Side-chain changes in a nanobody designed against an OmpA family protein

The starting design is a 121-residue nanobody (VHH), modelled against an OmpA family protein from Alphaproteobacteria. The structures and binding outcomes described here all come from computational prediction, and none has been measured.

Target sequence: MVNNAVNNARNCGVASVQIDGHTDTSGSATYNQGLSERRARAVRDEMVRLGVPTGSISLNAFGQTQLAVQTRDGVREPLNRRAEVRMDLR

Starting design: QVQLQESGGGLVQPGGSLRLSCAASGGTGSDIVMSWVRQAPGEGREWVSSIGSAGGYTFYADSVKGRFTIARDNVKNTLYLLMDSLKSDDTAVYYCAKLTITEDDRVYIHWGQGTQVTVSS

Folding the sequences together gives this model.
């Protein structure tokens, strides 16, 4: 059993871990919005298994709208197919 | 397949310091985050700290904040935990963990074998 409760008793509402899902432009914008959401959710699920508090995690799904490498529409680019973990201090 | 090898554990007196290392090699997929997780005798695993793939975002459990520092060297592909002001409560096996995501969006946790840290007079 993962002992997550010990680490989280004092962290209620203080800091937020942001998980950003992104795609390349090879797919429809609607499809890629959904893909980026699923990507971010998959990363969150595994961070929770590590013991990171679920209440500290927020998901952002950007689809193809925030490319790491600029490409035209319809381009497969592995560098754009990504998930990023940021910390948002509040 | 990702391989993780921890080192740097040992016996230290209270108030002492240690530096743990975790050498990572192999594997496919994109590195998202690396973490330290510890397990004390008779207890479950406790998340200690995480650092993002670019090395700029660090996260700490309250129990270690201000005493431990996580860092990574992406050239050497090595994760570190600098542990200062050690207390008996820090006695545990410390595991390195790495999260990766594959091209088909599966996320995996890869674990090392662990290194023992014992804080005792």

Residues are numbered sequentially along each chain, without an antibody numbering scheme. The nanobody's third binding loop, CDR3, lies along a target helix, where its Leu99, Ile101, Asp105, Val107 and Ile109 cover the face running from target Arg39 to Leu50. Ile32 of CDR1 meets the same helix at Val43. In CDR2, Tyr57 and Phe59 rest on the target's strands, around Val17 and Val85 to Met87. The framework also takes part, with Trp47 against target Gly51 and Val52, and Trp111 against target Leu50.

Each candidate is made from, and compared with, the best design so far, called the parent sequence. All changes are in the nanobody.

The first candidate carries L99F, replacing a CDR3 leucine that lies against target Glu46, Met47 and Leu50. It ranks lower, and the parent sequence stays. The prediction cannot place this candidate reliably, so it is only an inference that the larger, rigid ring fits poorly against the helix.

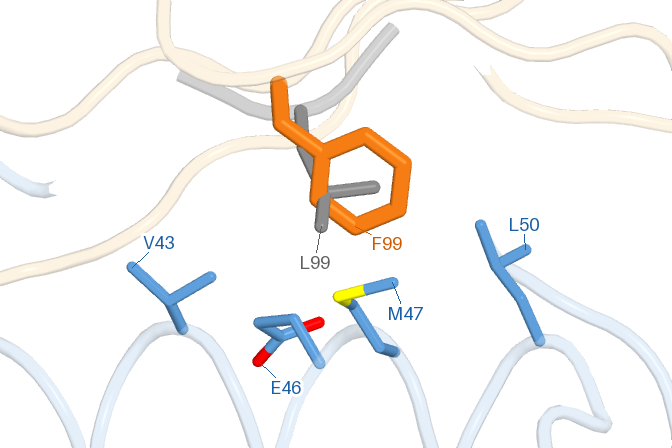
The L99F change beside target Val43, Glu46, Met47 and Leu50, with the old side chain in gray, the new one in orange and target residues in blue. Here and below, any dashes link polar atoms that lie close in one sampled model; the text follows the consensus of the predictions, so the two can differ.

Next comes F59Y+L99R+I101Y+D105Q. In the parent sequence, Phe59 touches target Val17, Val85 and Met87, Leu99 sits on the helix, and Ile101 and Asp105 meet target Arg39, the aspartate through a salt bridge. The combination is predicted to be severely damaging and is dropped. No dependable binding geometry emerges. Losing the charge pair or putting arginine among nonpolar side chains could each hurt, but their effects cannot be separated here.

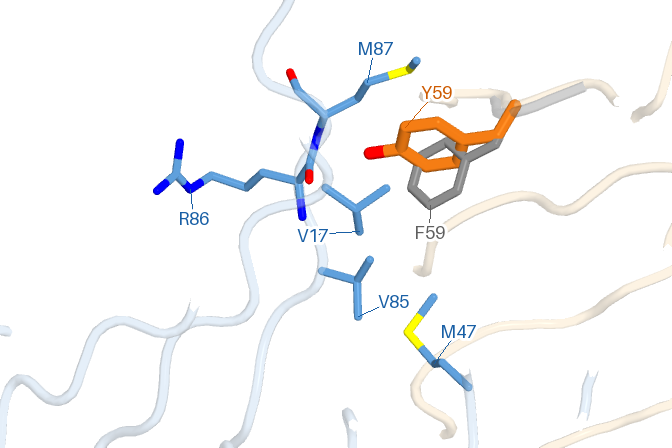
F59Y, laid onto the parent's pose, near target Val17, Met47, Val85 and Met87.

I109T changes a CDR3 isoleucine that rests on target Glu46 and Leu50. This candidate comes out ahead in the prediction and becomes the parent sequence. Thr109 hydrogen-bonds to target Glu46, and the nanobody shifts, bringing its Phe59 onto target Met47 and its Asp105 into a salt bridge with target Arg38. Threonine keeps a branched shape while adding a hydroxyl, which probably suits the neighboring carboxylate better than hydrocarbon does.

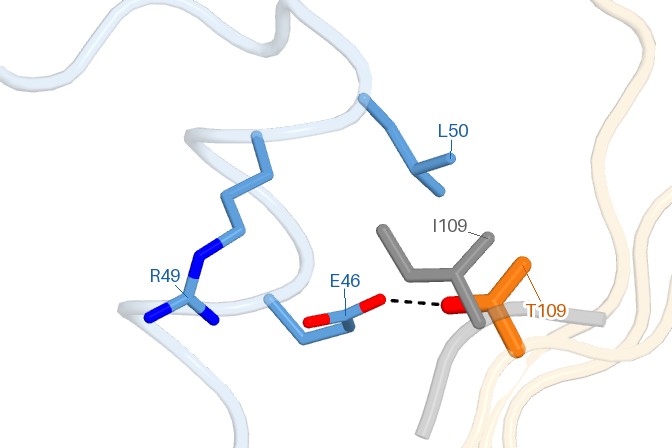
I109T beside target Glu46, Arg49 and Leu50.

T58K+R106E+V107F+T109S spans two loops. Thr58 in CDR2 only grazes target Met87. In CDR3, Arg106 has no consistent partner, Val107 nestles against target Ala42, Val43 and Glu46, and Thr109 makes the hydrogen bond just described. The candidate ranks far lower and is set aside. Its position on the target is uncertain, and this result alone cannot assign the loss to any one change.

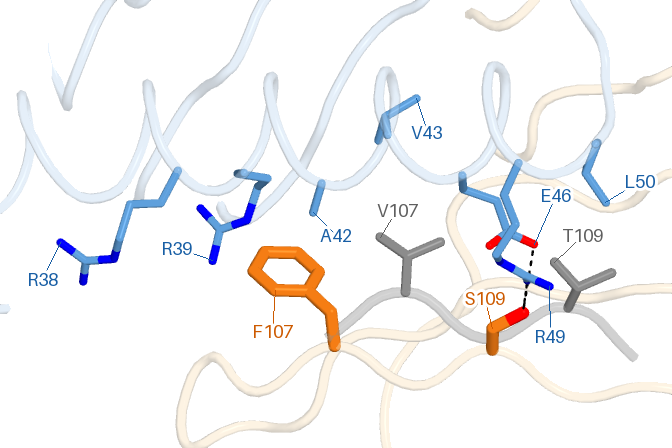
V107F and T109S along the target helix, including Arg39, Ala42, Val43, Glu46 and Leu50.

V107F now appears alone, replacing the valine over target Ala42, Val43 and Glu46. The candidate is expected to be a weaker binder and is not kept. There is no trustworthy arrangement to inspect, but phenylalanine may be too bulky for a position so close to the helix. It could account for part of the preceding loss.

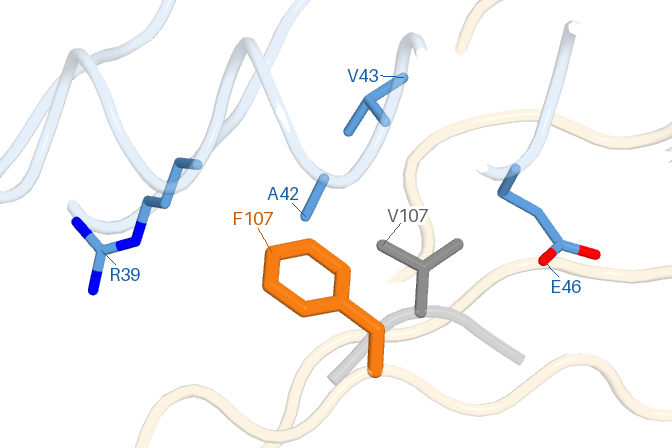
V107F with target Arg39, Ala42, Val43 and Glu46.

T58K, also taken alone, alters the CDR2 threonine at the fringe of target Met87. It is predicted to be tolerated, ranking about level, and the parent sequence is unchanged. Lysine likewise only brushes that methionine, while binder Asp105 loses its packing against target Arg39. Position 58 seems too peripheral for this change in length and charge to matter much.

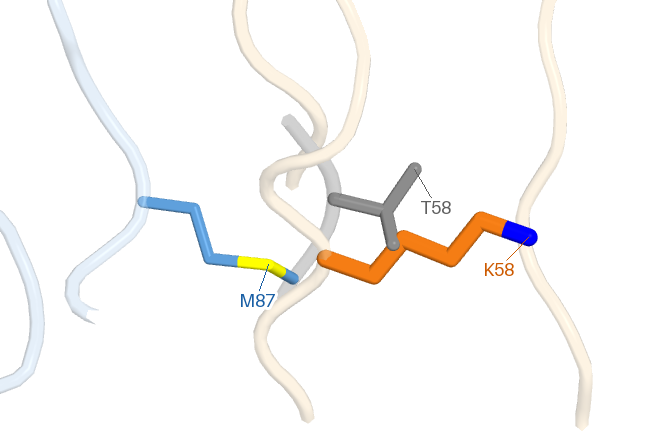
T58K next to target Met87.

Y57H replaces the CDR2 tyrosine lying against target Arg86 and Met87. The change is predicted to be advantageous and is carried forward. His57 keeps the packing against Arg86 but not Met87. Elsewhere, binder Phe59 loses a contact with target Val52, and binder Asp105 its salt bridge to target Arg38. The smaller ring may sit more comfortably in this pose, but the contacts do not explain the gain.

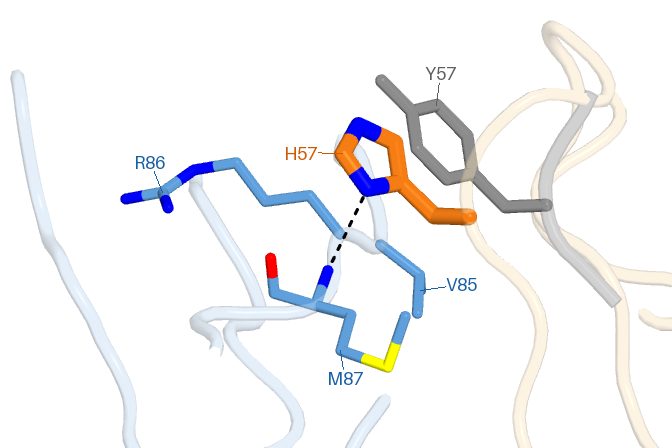
Y57H beside target Val85, Arg86 and Met87.

S35P changes a CDR1 serine that scarcely reaches target Leu50. It comes out behind in the prediction, so serine stays. Pro35 does pack against that leucine, and a shift in pose brings binder Val33 onto target Val85. Proline restricts the backbone and removes an amide hydrogen, which may cost more than the added contact returns.

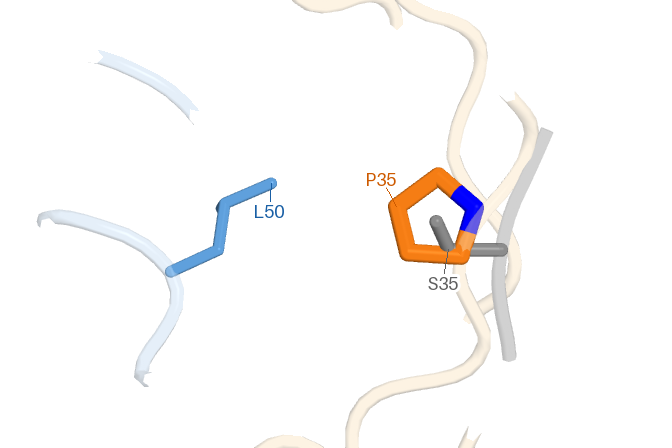
S35P next to target Leu50.

I32L+V33L+H57N+T109V involves all three loops. Beforehand, Ile32 touches target Val43, Val33 has no lasting contact, His57 leans on target Arg86, and Thr109 hydrogen-bonds to target Glu46. The candidate ranks lower and is dropped. In a shifted pose, Leu32 meets target Val43 and Ala83, and Leu33 meets target Met47 and Val85. Asn57 hydrogen-bonds to the backbone of target Val85 and lies against Arg86 and Met87, while Val109 only skims target Glu46 and Leu50. Losing the threonine's hydrogen bond is a plausible cause, though it is not isolated.

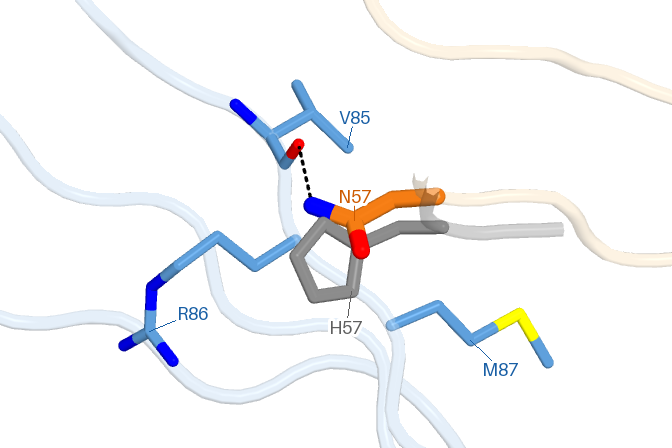
H57N with target Val85, Arg86 and Met87.

D105I replaces the CDR3 aspartate that packs against target Arg39 and pairs with its charge. The candidate is expected to be a much weaker binder, and aspartate is retained. The prediction settles on no reliable complex. Isoleucine cannot form a salt bridge, so the charge pair is probably important, a reading consistent with the earlier combination containing D105Q.

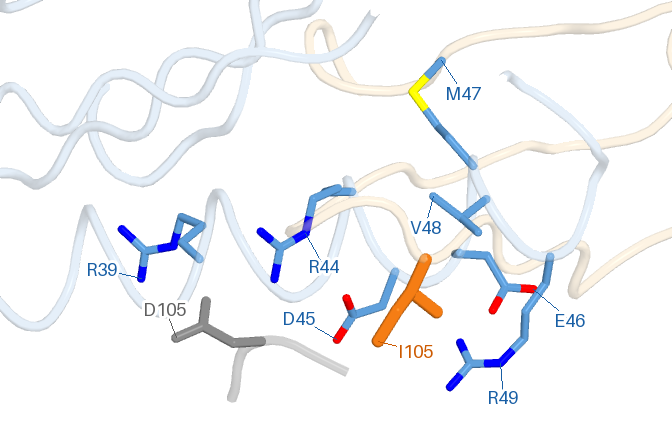
D105I, laid onto the parent's pose, with target Arg39 and the stretch from Arg44 to Arg49.

V107W puts tryptophan in place of the valine that meets target Ala42, Val43 and Glu46. It falls far behind in the prediction and is discarded. Its contacts cannot be read with confidence, but the result agrees with V107F in suggesting limited room between this part of CDR3 and the helix.

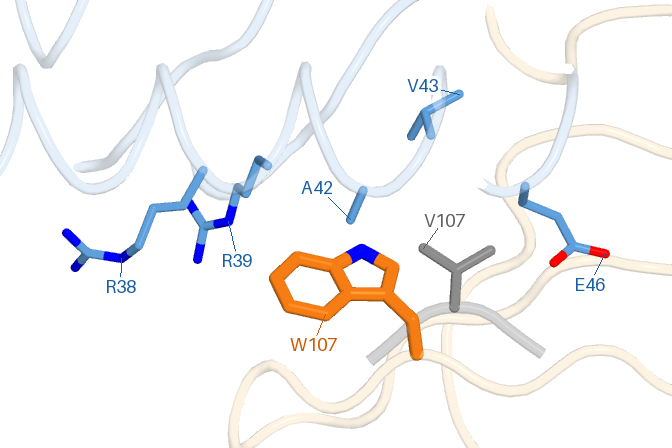
V107W beside target Arg38, Arg39, Ala42, Val43 and Glu46.

F59I changes the CDR2 phenylalanine, which at this stage covers target Val17, Val85, Arg86 and Met87. It is predicted to be tolerated with no clear gain, so the parent sequence stays. Ile59 retains only Met87, but binder Val33 now reaches target Met47 and Val85, and binder His57 reaches target Met87. Nearby side chains appear to make up for the missing ring.

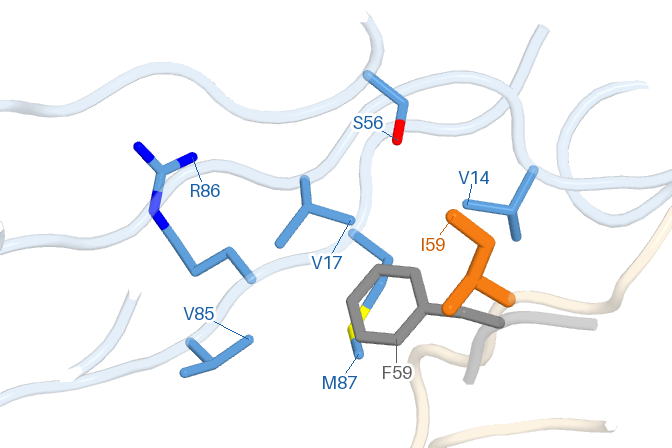
F59I among target Val14, Val17, Val85, Arg86 and Met87.

I101L exchanges a CDR3 isoleucine, in only light contact with target Arg39 and Val43, for its isomer. The candidate ranks far higher and becomes the parent sequence. The nanobody repositions, with Leu101 against Arg82 on a target strand and Leu99 no longer on target Leu50. Leucine branches farther from the backbone than isoleucine, which may let it fit along the hydrocarbon portion of the arginine. Shape can matter even when size and polarity hardly change.

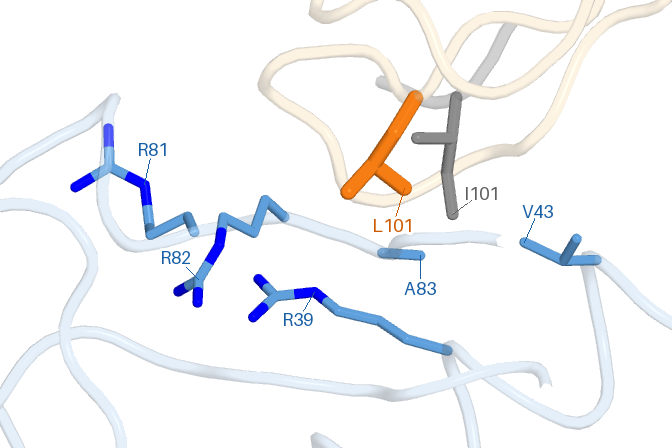
I101L with target Arg39, Val43, Arg81, Arg82 and Ala83.

H57Y restores the starting tyrosine in CDR2. In the current pose, His57 lies against target Arg86 and hydrogen-bonds to the backbone of target Met87. The change is predicted to be damaging and is not adopted. Tyr57 packs against both residues but lacks the hydrogen bond, suggesting that this stretch of target backbone favors a polar partner.

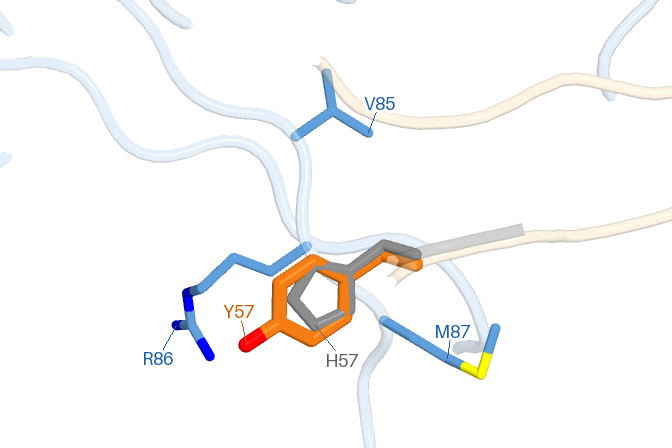
H57Y beside target Val85, Arg86 and Met87.

V33L+G52A+G55D+H57Y combines one CDR1 change with three in CDR2. Val33 and Gly52 make only glancing contact with target Val85, Gly55 has no stable partner, and His57 engages target Arg86 and Met87 as before. The candidate is expected to be a stronger binder, and all four changes enter the parent sequence. Leu33 packs against target Met47 and Val85, Ala52 against Val85, and Tyr57 against target Val17 and Met87. Asp55 lies on target Arg86 and hydrogen-bonds to the backbone of Met87.

The pose also moves. Binder Ile32 gains target Ala83 and Val85, and binder Ala54 gains target Glu84, while binder Phe59 leaves target Val85 and Met87, and binder Asp105 stops packing against Arg39 but keeps the salt bridge. Asp55 may take over histidine's polar role, making tyrosine acceptable, as the larger side chains at 33 and 52 fill space around target Val85. The gain can only be credited to the group.

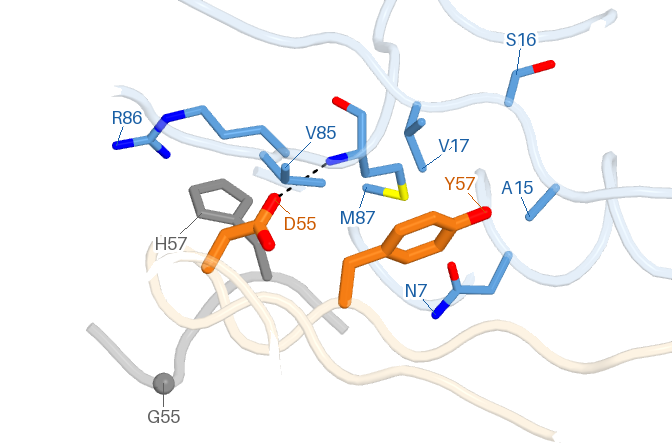
H57Y and G55D near target Ala15, Val17, Val85, Arg86 and Met87.

V107F is applied to this new parent sequence, where the valine still sits on target Ala42, Val43 and Glu46. It is predicted to be severely damaging, and valine remains. Phe107 touches target Arg39, Ala42, Val43 and Ala83 but gives up Glu46. Binder Ile32 also loses target Val85, and binder Phe59 loses target Ala15. The ring seems to find room at the expense of the fit elsewhere.

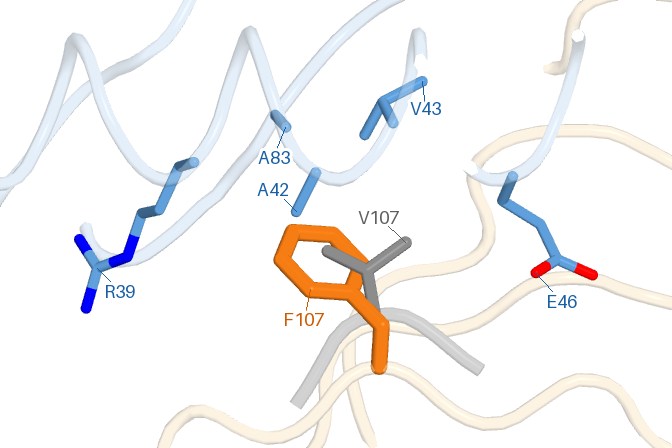
V107F with target Arg39, Ala42, Val43, Glu46 and Ala83.

L101Y replaces the CDR3 leucine resting on target Arg82. The candidate comes out behind in the prediction and is not kept. Tyr101 packs against target Arg39 and Arg82 and hydrogen-bonds to Arg39, and binder Leu99 regains target Leu50. However, binder Ile32 loses target Ala83, and binder Phe59 loses target Ala15. The local gains may be outweighed by poorer seating of the other loops.

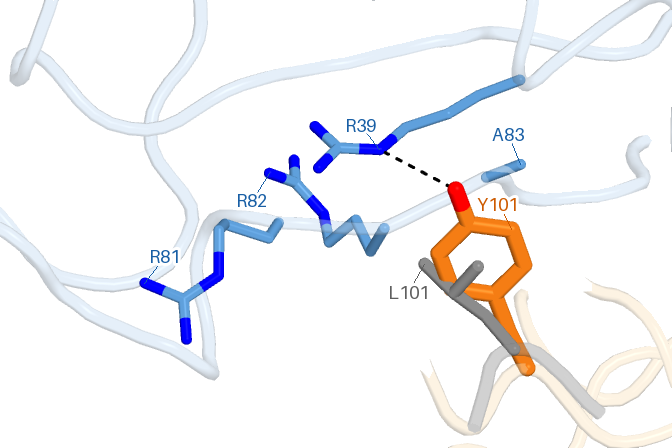
L101Y beside target Arg39, Arg81, Arg82 and Ala83.

The highest-ranked design differs from the start by V33L+G52A+G55D+I101L+I109T, with position 57 back at tyrosine. It ranks far above the starting design, and its interface is predicted with confidence.

Final design: QVQLQESGGGLVQPGGSLRLSCAASGGTGSDILMSWVRQAPGEGREWVSSIASADGYTFYADSVKGRFTIARDNVKNTLYLLMDSLKSDDTAVYYCAKLTLTEDDRVYTHWGQGTQVTVSS

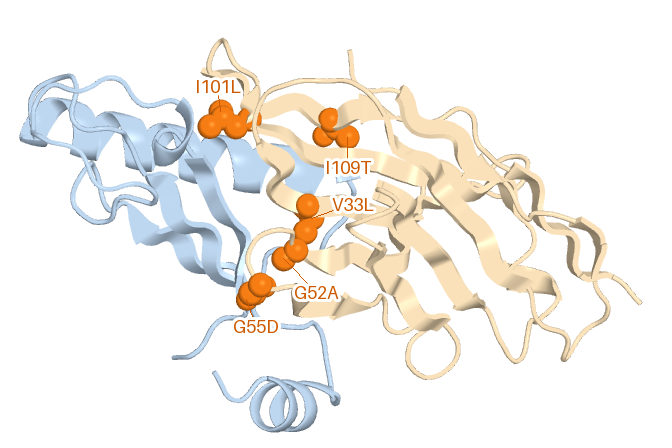
The whole final complex, with the target in pale blue, the nanobody in pale orange and the side chains that differ from the start as orange spheres.

Along the target helix, the predictions favor compact side chains and well-placed polar partners. These are an aspartate at binder position 105 for target Arg39, a threonine at 109 for target Glu46, and a valine at 107 over target Ala42 and Val43. Leucine is preferred at 99, against target Glu46, and at 101, where it reaches target Arg82. Framework Trp47 and Trp111 cover target Leu50 to Pro53, though neither is varied here.

Toward the strands, the predictions favor nonpolar packing around target Val17, Met47, Val85 and Met87, supplied together by binder Ile32, Leu33, Ala52, Tyr57 and Phe59. They also appear to favor a hydrogen bond to the backbone of target Met87, from binder position 55 or 57. Binder positions 58 and 59 allow some latitude, tolerating lysine and isoleucine respectively.

The predictions disfavor aromatic rings at binder positions 99, 101 and especially 107, proline at 35, and loss of the acid at 105. Several lower-ranked candidates gain local contacts, so a change is best judged by how the whole nanobody sits across helix and strands afterward.